The starting design is a 121-residue nanobody whose three CDR loops rest against a largely helical face of its target, a peptidase M15A C-terminal domain-containing protein from Pseudomonadota. All structures and binding outcomes here are computed, and none has been measured experimentally.

Target: MPLNWSDYPNFSAYEFACKCGQCNGRADMNPEFMAKLQELRNFVGPMRITSGFRCRNHPVEKNKKRPGAHSLGLAADIVPLKARRYDLLTTISDMRFKGIGVAKTFIHIDEGHPYAYRPASWSY

Starting nanobody: EVQLVESGGGLVQAGGSLRLSCAASGRTSSISVVGWFRQAPGKERTFVARISWSYDLTYYADSVKGRFTISRDNAKNTVYLQMNSLKPEDTAIYYCAAREFNSGDWNYGYWGQGTQVTVSS

The two are predicted to dock like this:
Amino acid sequence: MPLNWSDYPNFSAYEFACKCGQCNGRADMNPEFMAKLQELRNFVGPMRITSGFRCRNHPVEKNKKRPGAHSLGLAADIVPLKARRYDLLTTISDMRFKGIGVAKTFIHIDEGHPYAYRPASWSY
Amino acid sequence: EVQLVESGGGLVQAGGSLRLSCAASGRTSSISVVGWFRQAPGKERTFVARISWSYDLTYYADSVKGRFTISRDNAKNTVYLQMNSLKPEDTAIYYCAAREFNSGDWNYGYWGQGTQVTVSS
């Protein structure tokens, strides 16, 4: 069943759309991940999605042997709009998101995928 | 729709303790977050603490960290605020508030009528 975006009133398909230019902006997010992300948003406050779904033609994904979490709809790159980054990170950890990547301007979270060790954290 | 009723307020000497309860009824399965707020006379309402209904998440205002503990008992549809080491500046009306999973904004959509806490010196 396709994702019903009305179940996630603080998010839209646009925010999660693949930016590859070749797949017509697919936003094939996993529903269980989206529910968990909504609960995170409900607790910490508003956030901006800088990356969501990435199809296999996406420049970051196309040279991988196997799909990453973004290609499975199990990841999002987020920026808090009100919460401190520290409070976002502690909440992400307390909710037991499986992957946590820390970049200068965004935080990556994911629920893992078959081809990666999880739980894990890293920096960019 | 969700209804919230606070109880447990009263008069207590400085250094004492009180436990507030927030009983939720109605469509409680839709609750995502419950928070405690307080309002002193003539002041704006301020955040005290919040708890996730489904996850083990708590968050406290700096002014109450280490003294107040928020907890929940989902079987009783109730959230508690244990207030220890009370100070006169904790005197306020305490409100509980709830946010639903599918709320359209960040604000809390349901509010109790409040319970008075008075801390004498």
């Amino acid at each position: 069943m396709p994702l019903n975006w009305s179940d996630y009133p603080n998010f839209s398909a646009y925010e999660f759309a693949c930016k590859c230019g070749q797949c017509n902006g697919r936003a094939d997010m996993n529903p269980e991940f989206m529910a968990k992300l909504q609960e995170l948003r409900n607790f910490v406050g508003p956030m901006r999605i800088t990356s969501g779904f990435r199809c296999r033609n996406h420049p970051v994904e196309k040279n991988k042997k196997r799909p990453g979490a973004h290609s499975l709809g199990l990841a999002a790159d987020i920026v808090p709009l009100k919460a401190r980054r520290y409070d976002l990170l502690t909440t992400i950890s307390d909710m037991r998101f499986k992957g946590i990547g820390v970049a200068k301007t965004f935080i990556h979270i994911d629920e893992g995928h078959p081809y990666a060790y999880r739980p894990a954290s890293w920096s960019y | 729709e969700v209804q919230l009723v606070e109880s447990g307020g009263g008069l207590v000497q400085a250094g004492g303790s009180l436990r507030l309860s927030c009983a939720a009824s109605g469509r409680t399965s839709s609750i995502s977050v419950v928070g405690w707020f307080r309002q002193a006379p003539g002041k704006e309402r301020t955040f005290v603490a919040r708890i996730s209904w489904s996850y083990d998440l708590t968050y406290y205002a700096d002014s109450v960290k280490g003294r107040f503990t928020i907890s929940r008992d989902n079987a009783k549809n109730t959230v508690y605020l244990q207030m220890n080491s009370l100070k006169p500046e904790d005197t306020a009306i305490y409100y509980c508030a709830a946010r639903e999973f599918n709320s359209g904004d960040w604000n809390y959509g349901y509010w109790g009528q409040g319970t008075q806490v008075t801390v004498s010196s």

With each chain numbered sequentially, rather than by an antibody scheme, the site centers on target Asn42 and Phe43. CDR1 meets these two residues, CDR2 spreads from Phe43 toward target Asp87 and Met95, and CDR3 reaches from Asn42 to the target loop containing Pro9 and Asn10. Each round edits the best design so far, called the parent sequence.

## Round 1: S32N

Ser32 in CDR1 hydrogen-bonds to target Glu39 and Asn42. Asparagine here is predicted to weaken binding. Both bonds survive, but binder Val33 and Phe101 lose some packing, so the longer side chain may nudge the neighboring loops out of place.

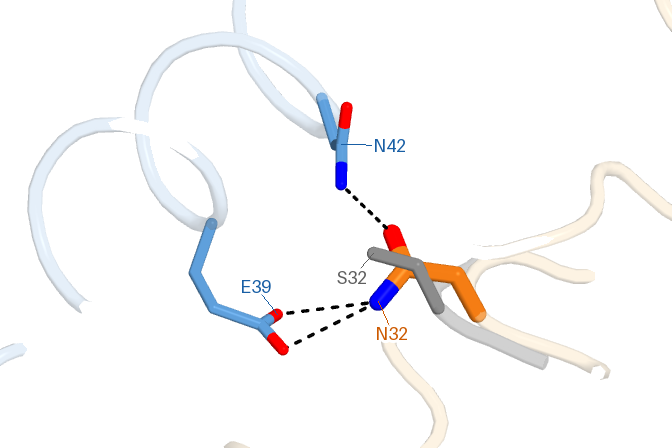
S32N beside target Glu39 and Asn42, with the old side chain gray, the new one orange and target residues blue. Each close-up shows one of several predicted models, with close polar atoms joined by dashes; a bond that most other predictions lack is treated as absent in the text.

## Round 2: R50V

Arg50 in CDR2 lies against target Phe43 and hydrogen-bonds to its backbone. The valine variant is predicted to bind far more weakly. Valine still touches Phe43, but the hydrogen bond is gone, which is probably the main cost. Binder Trp106 also leaves Phe43.

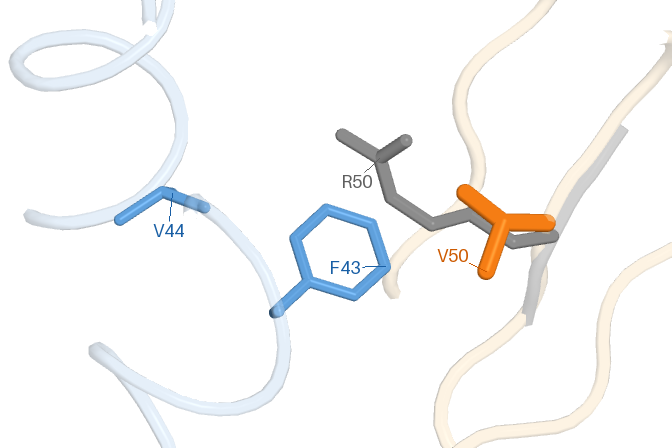
R50V with target Phe43 and Val44.

## Round 3: R50N

The same arginine, with its bond to the target backbone, now becomes asparagine. This too is computed to be strongly unfavorable. Contact with Phe43 remains without the bond, suggesting that a donor here needs arginine's reach.

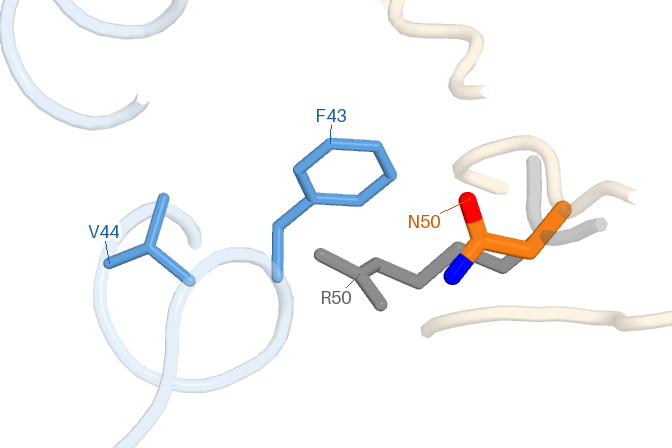
R50N with target Phe43 and Val44.

## Round 4: D56P

Asp56 in CDR2 only grazes target Asp94. The proline variant outperforms the start in silico and becomes the parent sequence. Proline is just as peripheral, and binder Trp106 loses its Phe43 contact, so the contacts do not explain the gain. Proline may stiffen the turn, or it may help to remove a negative charge near Asp94.

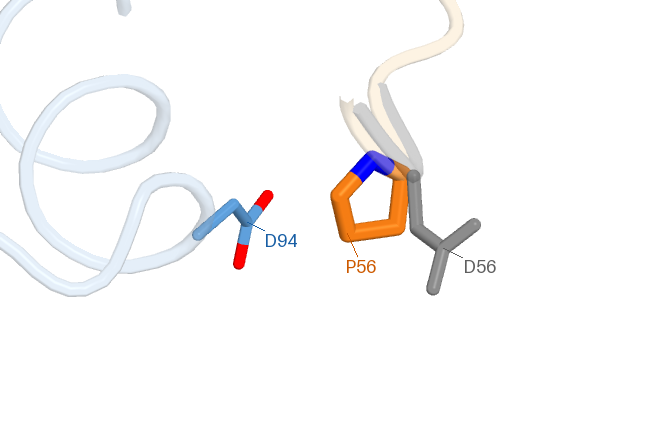
D56P next to target Asp94.

## Round 5: I51V

Binder Ile51 makes marginal contact with target Phe43. Shortening it to valine leaves predicted binding about the same, so isoleucine stays. Valine is equally marginal, and the loss of a hydrogen bond from binder Trp106 to the target Asn42 backbone has no evident cost.

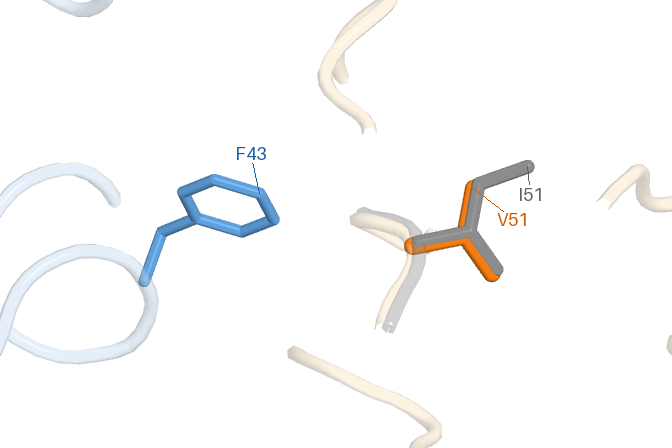
I51V near target Phe43.

## Round 6: W53R

Trp53 in CDR2 has no consistent partner on the target. Arginine is computed to be neutral and is not adopted. It finds no partner either, which probably explains why such different chemistry is tolerated.

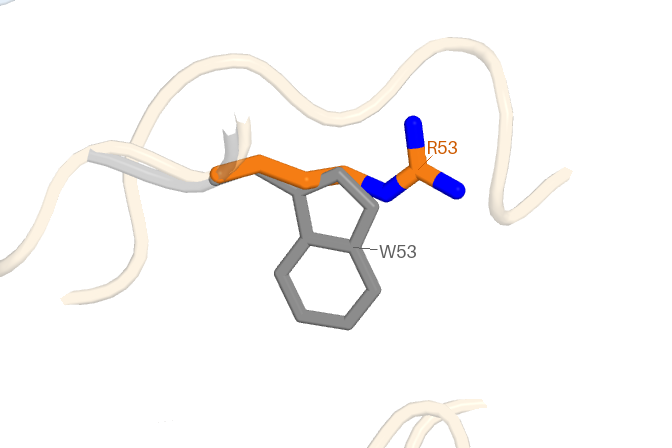
W53R, with no target residue near enough to draw.

## Round 7: Y55L+P56K

Binder Tyr55 rests on target Lys36, Glu39 and Met95, while Pro56 skims target Asp94. The double edit is far inferior by the score. Leu55 only brushes Glu39 and Met95, Lys56 makes no lasting contact, and binder Ser32 loses its bond to Glu39. Losing either the aromatic ring or the proline could be responsible.

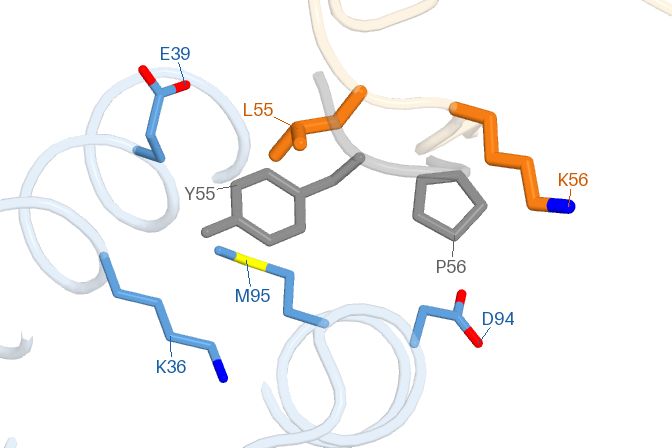
Y55L+P56K with target Lys36, Glu39, Asp94 and Met95.

## Round 8: R99M

In the parent sequence, Arg99 of CDR3 touches target Asn42 and hydrogen-bonds to its backbone. Methionine is predicted to strengthen binding and is carried forward. It keeps the Asn42 contact without the bond, while binder Phe101 gains target Tyr8 and binder Trp106 gains target Lys82. An uncharged chain may suit this spot better, since Arg99 sits near target Arg41 in the starting model.

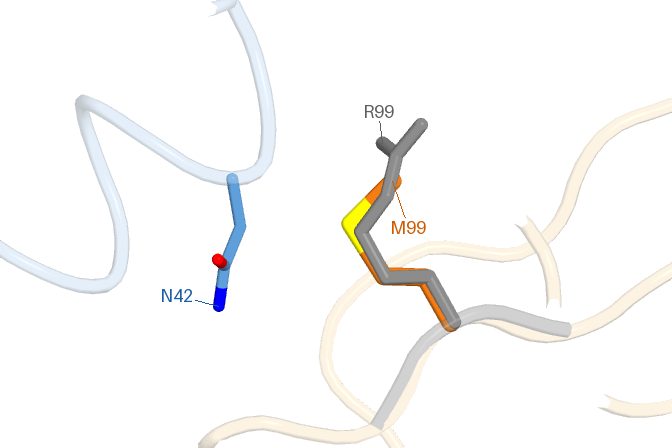
R99M against target Asn42.

## Round 9: L57Y+N102T

Binder Leu57 nestles among target Phe43, Thr91, Asp94 and Met95, and binder Asn102 touches target Pro9. The pair underperforms in silico by a wide margin. Tyr57 adds hydrogen bonds to target Thr90 and Thr91 but gives up Met95, while Thr102 keeps Pro9. Tyrosine may fit the leucine's niche poorly, though the two edits cannot be separated here.

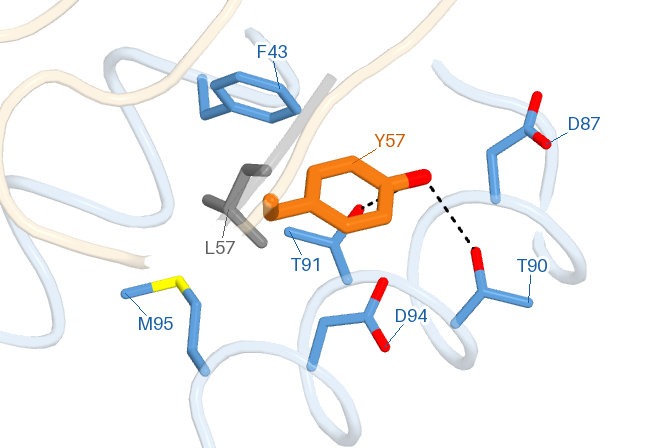
L57Y among target Phe43, Asp87, Thr90, Thr91, Asp94 and Met95.

## Round 10: S103A

Ser103 in CDR3 uses its backbone to hydrogen-bond to target Asn10. Alanine is about level by the score, and the parent sequence stands. The bond persists, as expected for one that needs no side-chain hydroxyl.

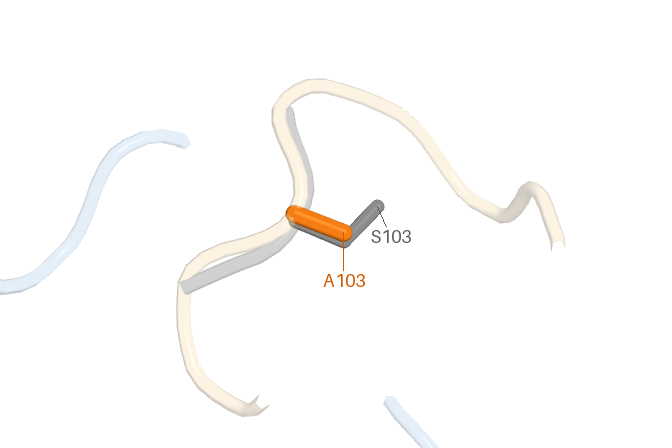
S103A, with no target residue close enough to be drawn.

## Round 11: Y55E

This edit puts glutamate in place of the binder tyrosine that covers target Lys36, Glu39 and Met95. It is predicted to weaken binding greatly. Of those contacts only Met95 remains. The broad ring seems to matter, and a negative charge near Glu39 may add to the cost.

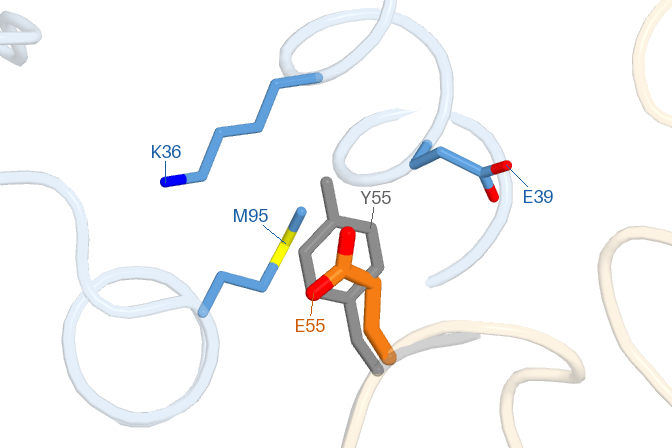
Y55E with target Lys36, Glu39 and Met95.

## Round 12: N102W

Binder Asn102, which touches only target Pro9, becomes tryptophan. Predicted binding hardly moves, so the edit is dropped. The indole spreads over target Asp7, Tyr8, Pro9 and Gln38, but binder Phe101 loses Tyr8, so the new contacts may partly replace an existing one.

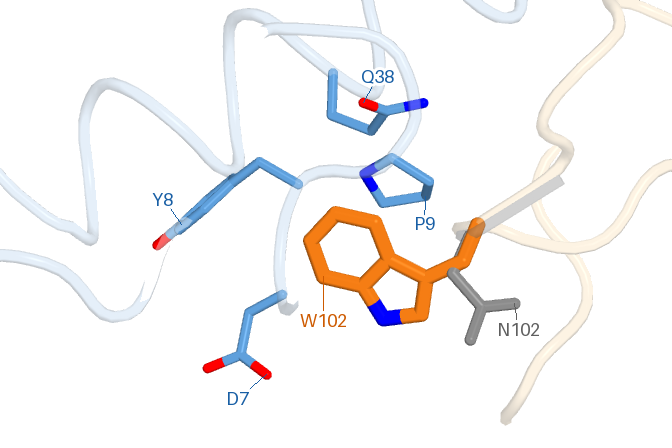
N102W with target Asp7, Tyr8, Pro9 and Gln38.

## Round 13: M99L

Binder Met99 leans on target Asn42. Leucine performs about equally in silico, and methionine stays. The Asn42 contact is preserved, suggesting that another nonpolar side chain of similar size can do the job.

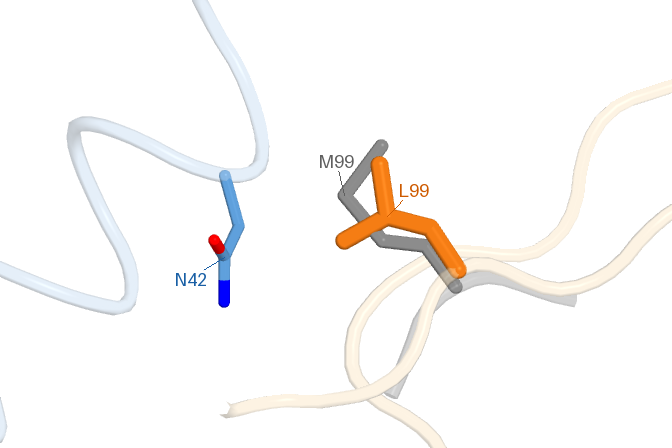
M99L against target Asn42.

## Round 14: S103T

Binder Ser103, with its backbone bond to target Asn10, now becomes threonine. The edit is computed to be neutral and is not kept. Threonine loses the bond and only lightly meets target Pro9 and Asn10, so this particular bond may contribute little.

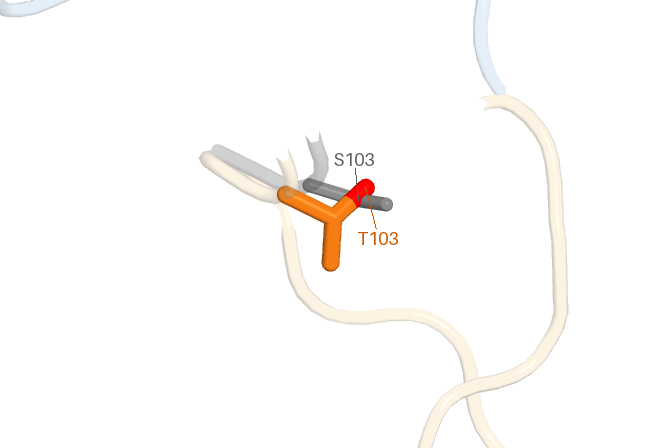
S103T, with no target residue within drawing range.

## Round 15: M99S

Serine replaces the binder methionine that lies against target Asn42. This variant is predicted to bind more weakly. Ser99 has no stable target contact. Taken with methionine and leucine, this suggests that the position needs enough bulk to reach Asn42 as well as a lack of charge.

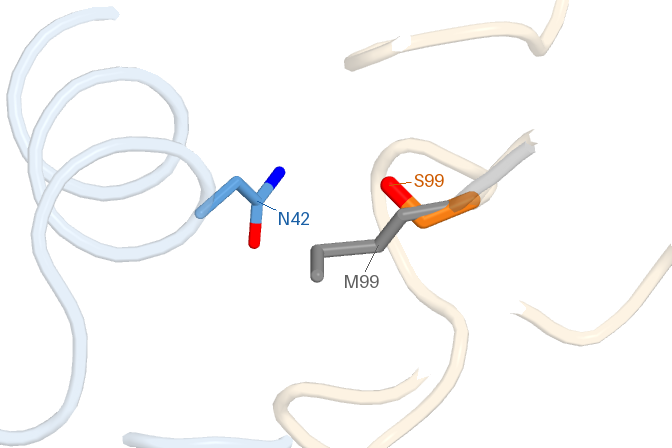
M99S near target Asn42.

## Round 16: S103A+G104R

Binder Ser103 and Gly104 both hydrogen-bond to target Asn10 through their backbones. The double edit is superior by the score and becomes the parent sequence. Ala103 keeps its bond, while Arg104 trades the glycine's bond for contact with target Pro9. New backbone bonds link binder Asp105 to Asn10 and binder Phe101 to target Gln38. Since S103A alone is neutral, G104R probably drives the gain, perhaps by reseating the loop.

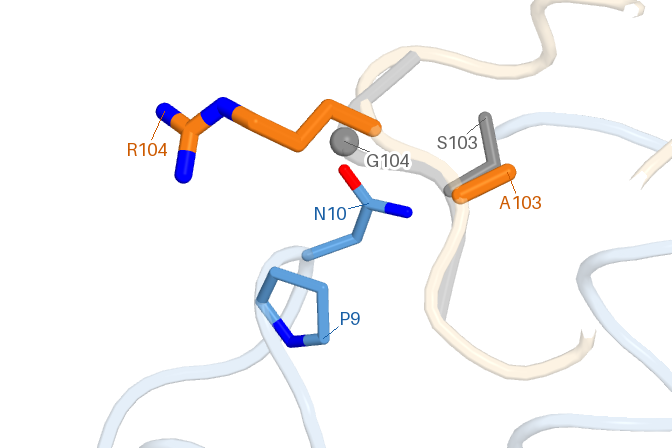
S103A+G104R with target Pro9 and Asn10.

## Round 17: V33L+Y59E

Binder Val33 contacts target Asn42 and Phe43. Binder Tyr59 lies against Phe43 and target Asp87, hydrogen-bonding to the latter. Together the edits are computed to be unfavorable. Leu33 keeps both partners, but Glu59 loses Asp87 and scarcely reaches Phe43, and binder Ser52 also loses Phe43. An acid near Asp87 is a plausible cause, although V33L may contribute.

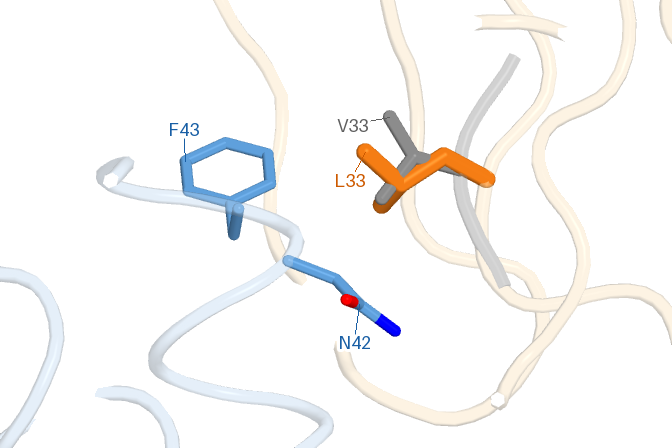
V33L with target Asn42 and Phe43.

## Round 18: L57I

Binder Leu57, set among target Phe43, Thr91, Asp94 and Met95, becomes its isomer isoleucine. Predicted binding is essentially unchanged, and leucine stays. Isoleucine reaches the same residues, so the niche appears to accept either branching pattern.

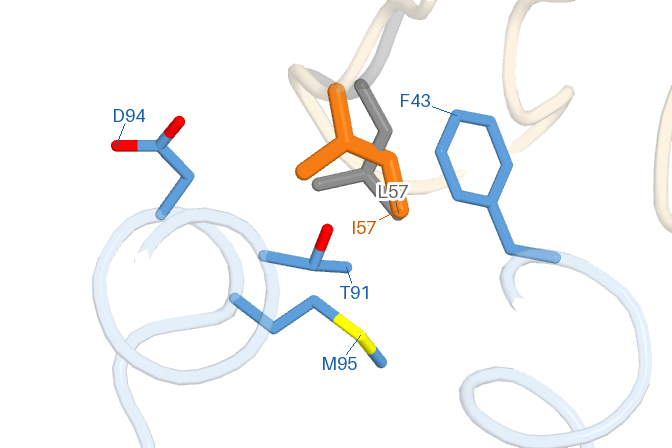
L57I among target Phe43, Thr91, Asp94 and Met95.

## The final design and what the target wants

The best design carries D56P+R99M+S103A+G104R. It is predicted to bind far more tightly than the start, with a confidently modelled interface.

Final nanobody: EVQLVESGGGLVQAGGSLRLSCAASGRTSSISVVGWFRQAPGKERTFVARISWSYPLTYYADSVKGRFTISRDNAKNTVYLQMNSLKPEDTAIYYCAAMEFNARDWNYGYWGQGTQVTVSS

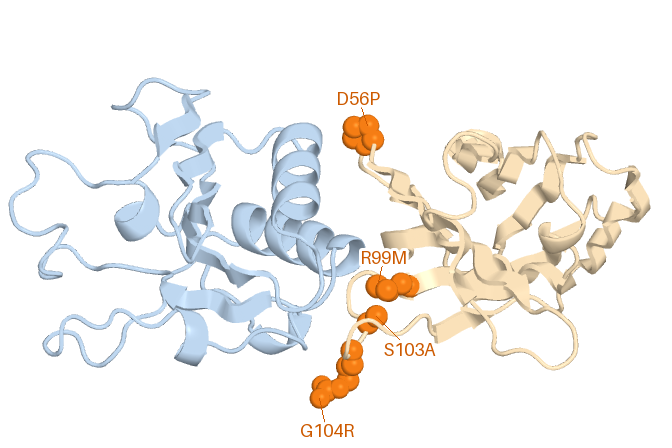
The final complex, with the target pale blue, the binder pale orange and the side chains that differ from the start as orange spheres.

The predictions favor a binder that surrounds target Asn42 and Phe43. In CDR2, that means a long hydrogen-bond donor at Arg50, an aromatic ring at Tyr55, proline over aspartate at 56, leucine or isoleucine at 57, and probably tyrosine at 59. In CDR1, they prefer the small Ser32 to asparagine. In CDR3, they favor methionine or leucine at 99 and arginine at 104, the latter tested only alongside Ala103. Binder Phe101 and Trp106 supply broad aromatic contacts, though neither is tested by an edit.

The predictions argue against short side chains at binder positions 50 and 99 and against glutamate at 55. Tyrosine at 57 and glutamate at 59 are also suspect, on the weaker evidence of paired edits. Positions 51, 53, 102 and 103 tolerate the single edits tried, with no predicted gain even when the contact surface grows.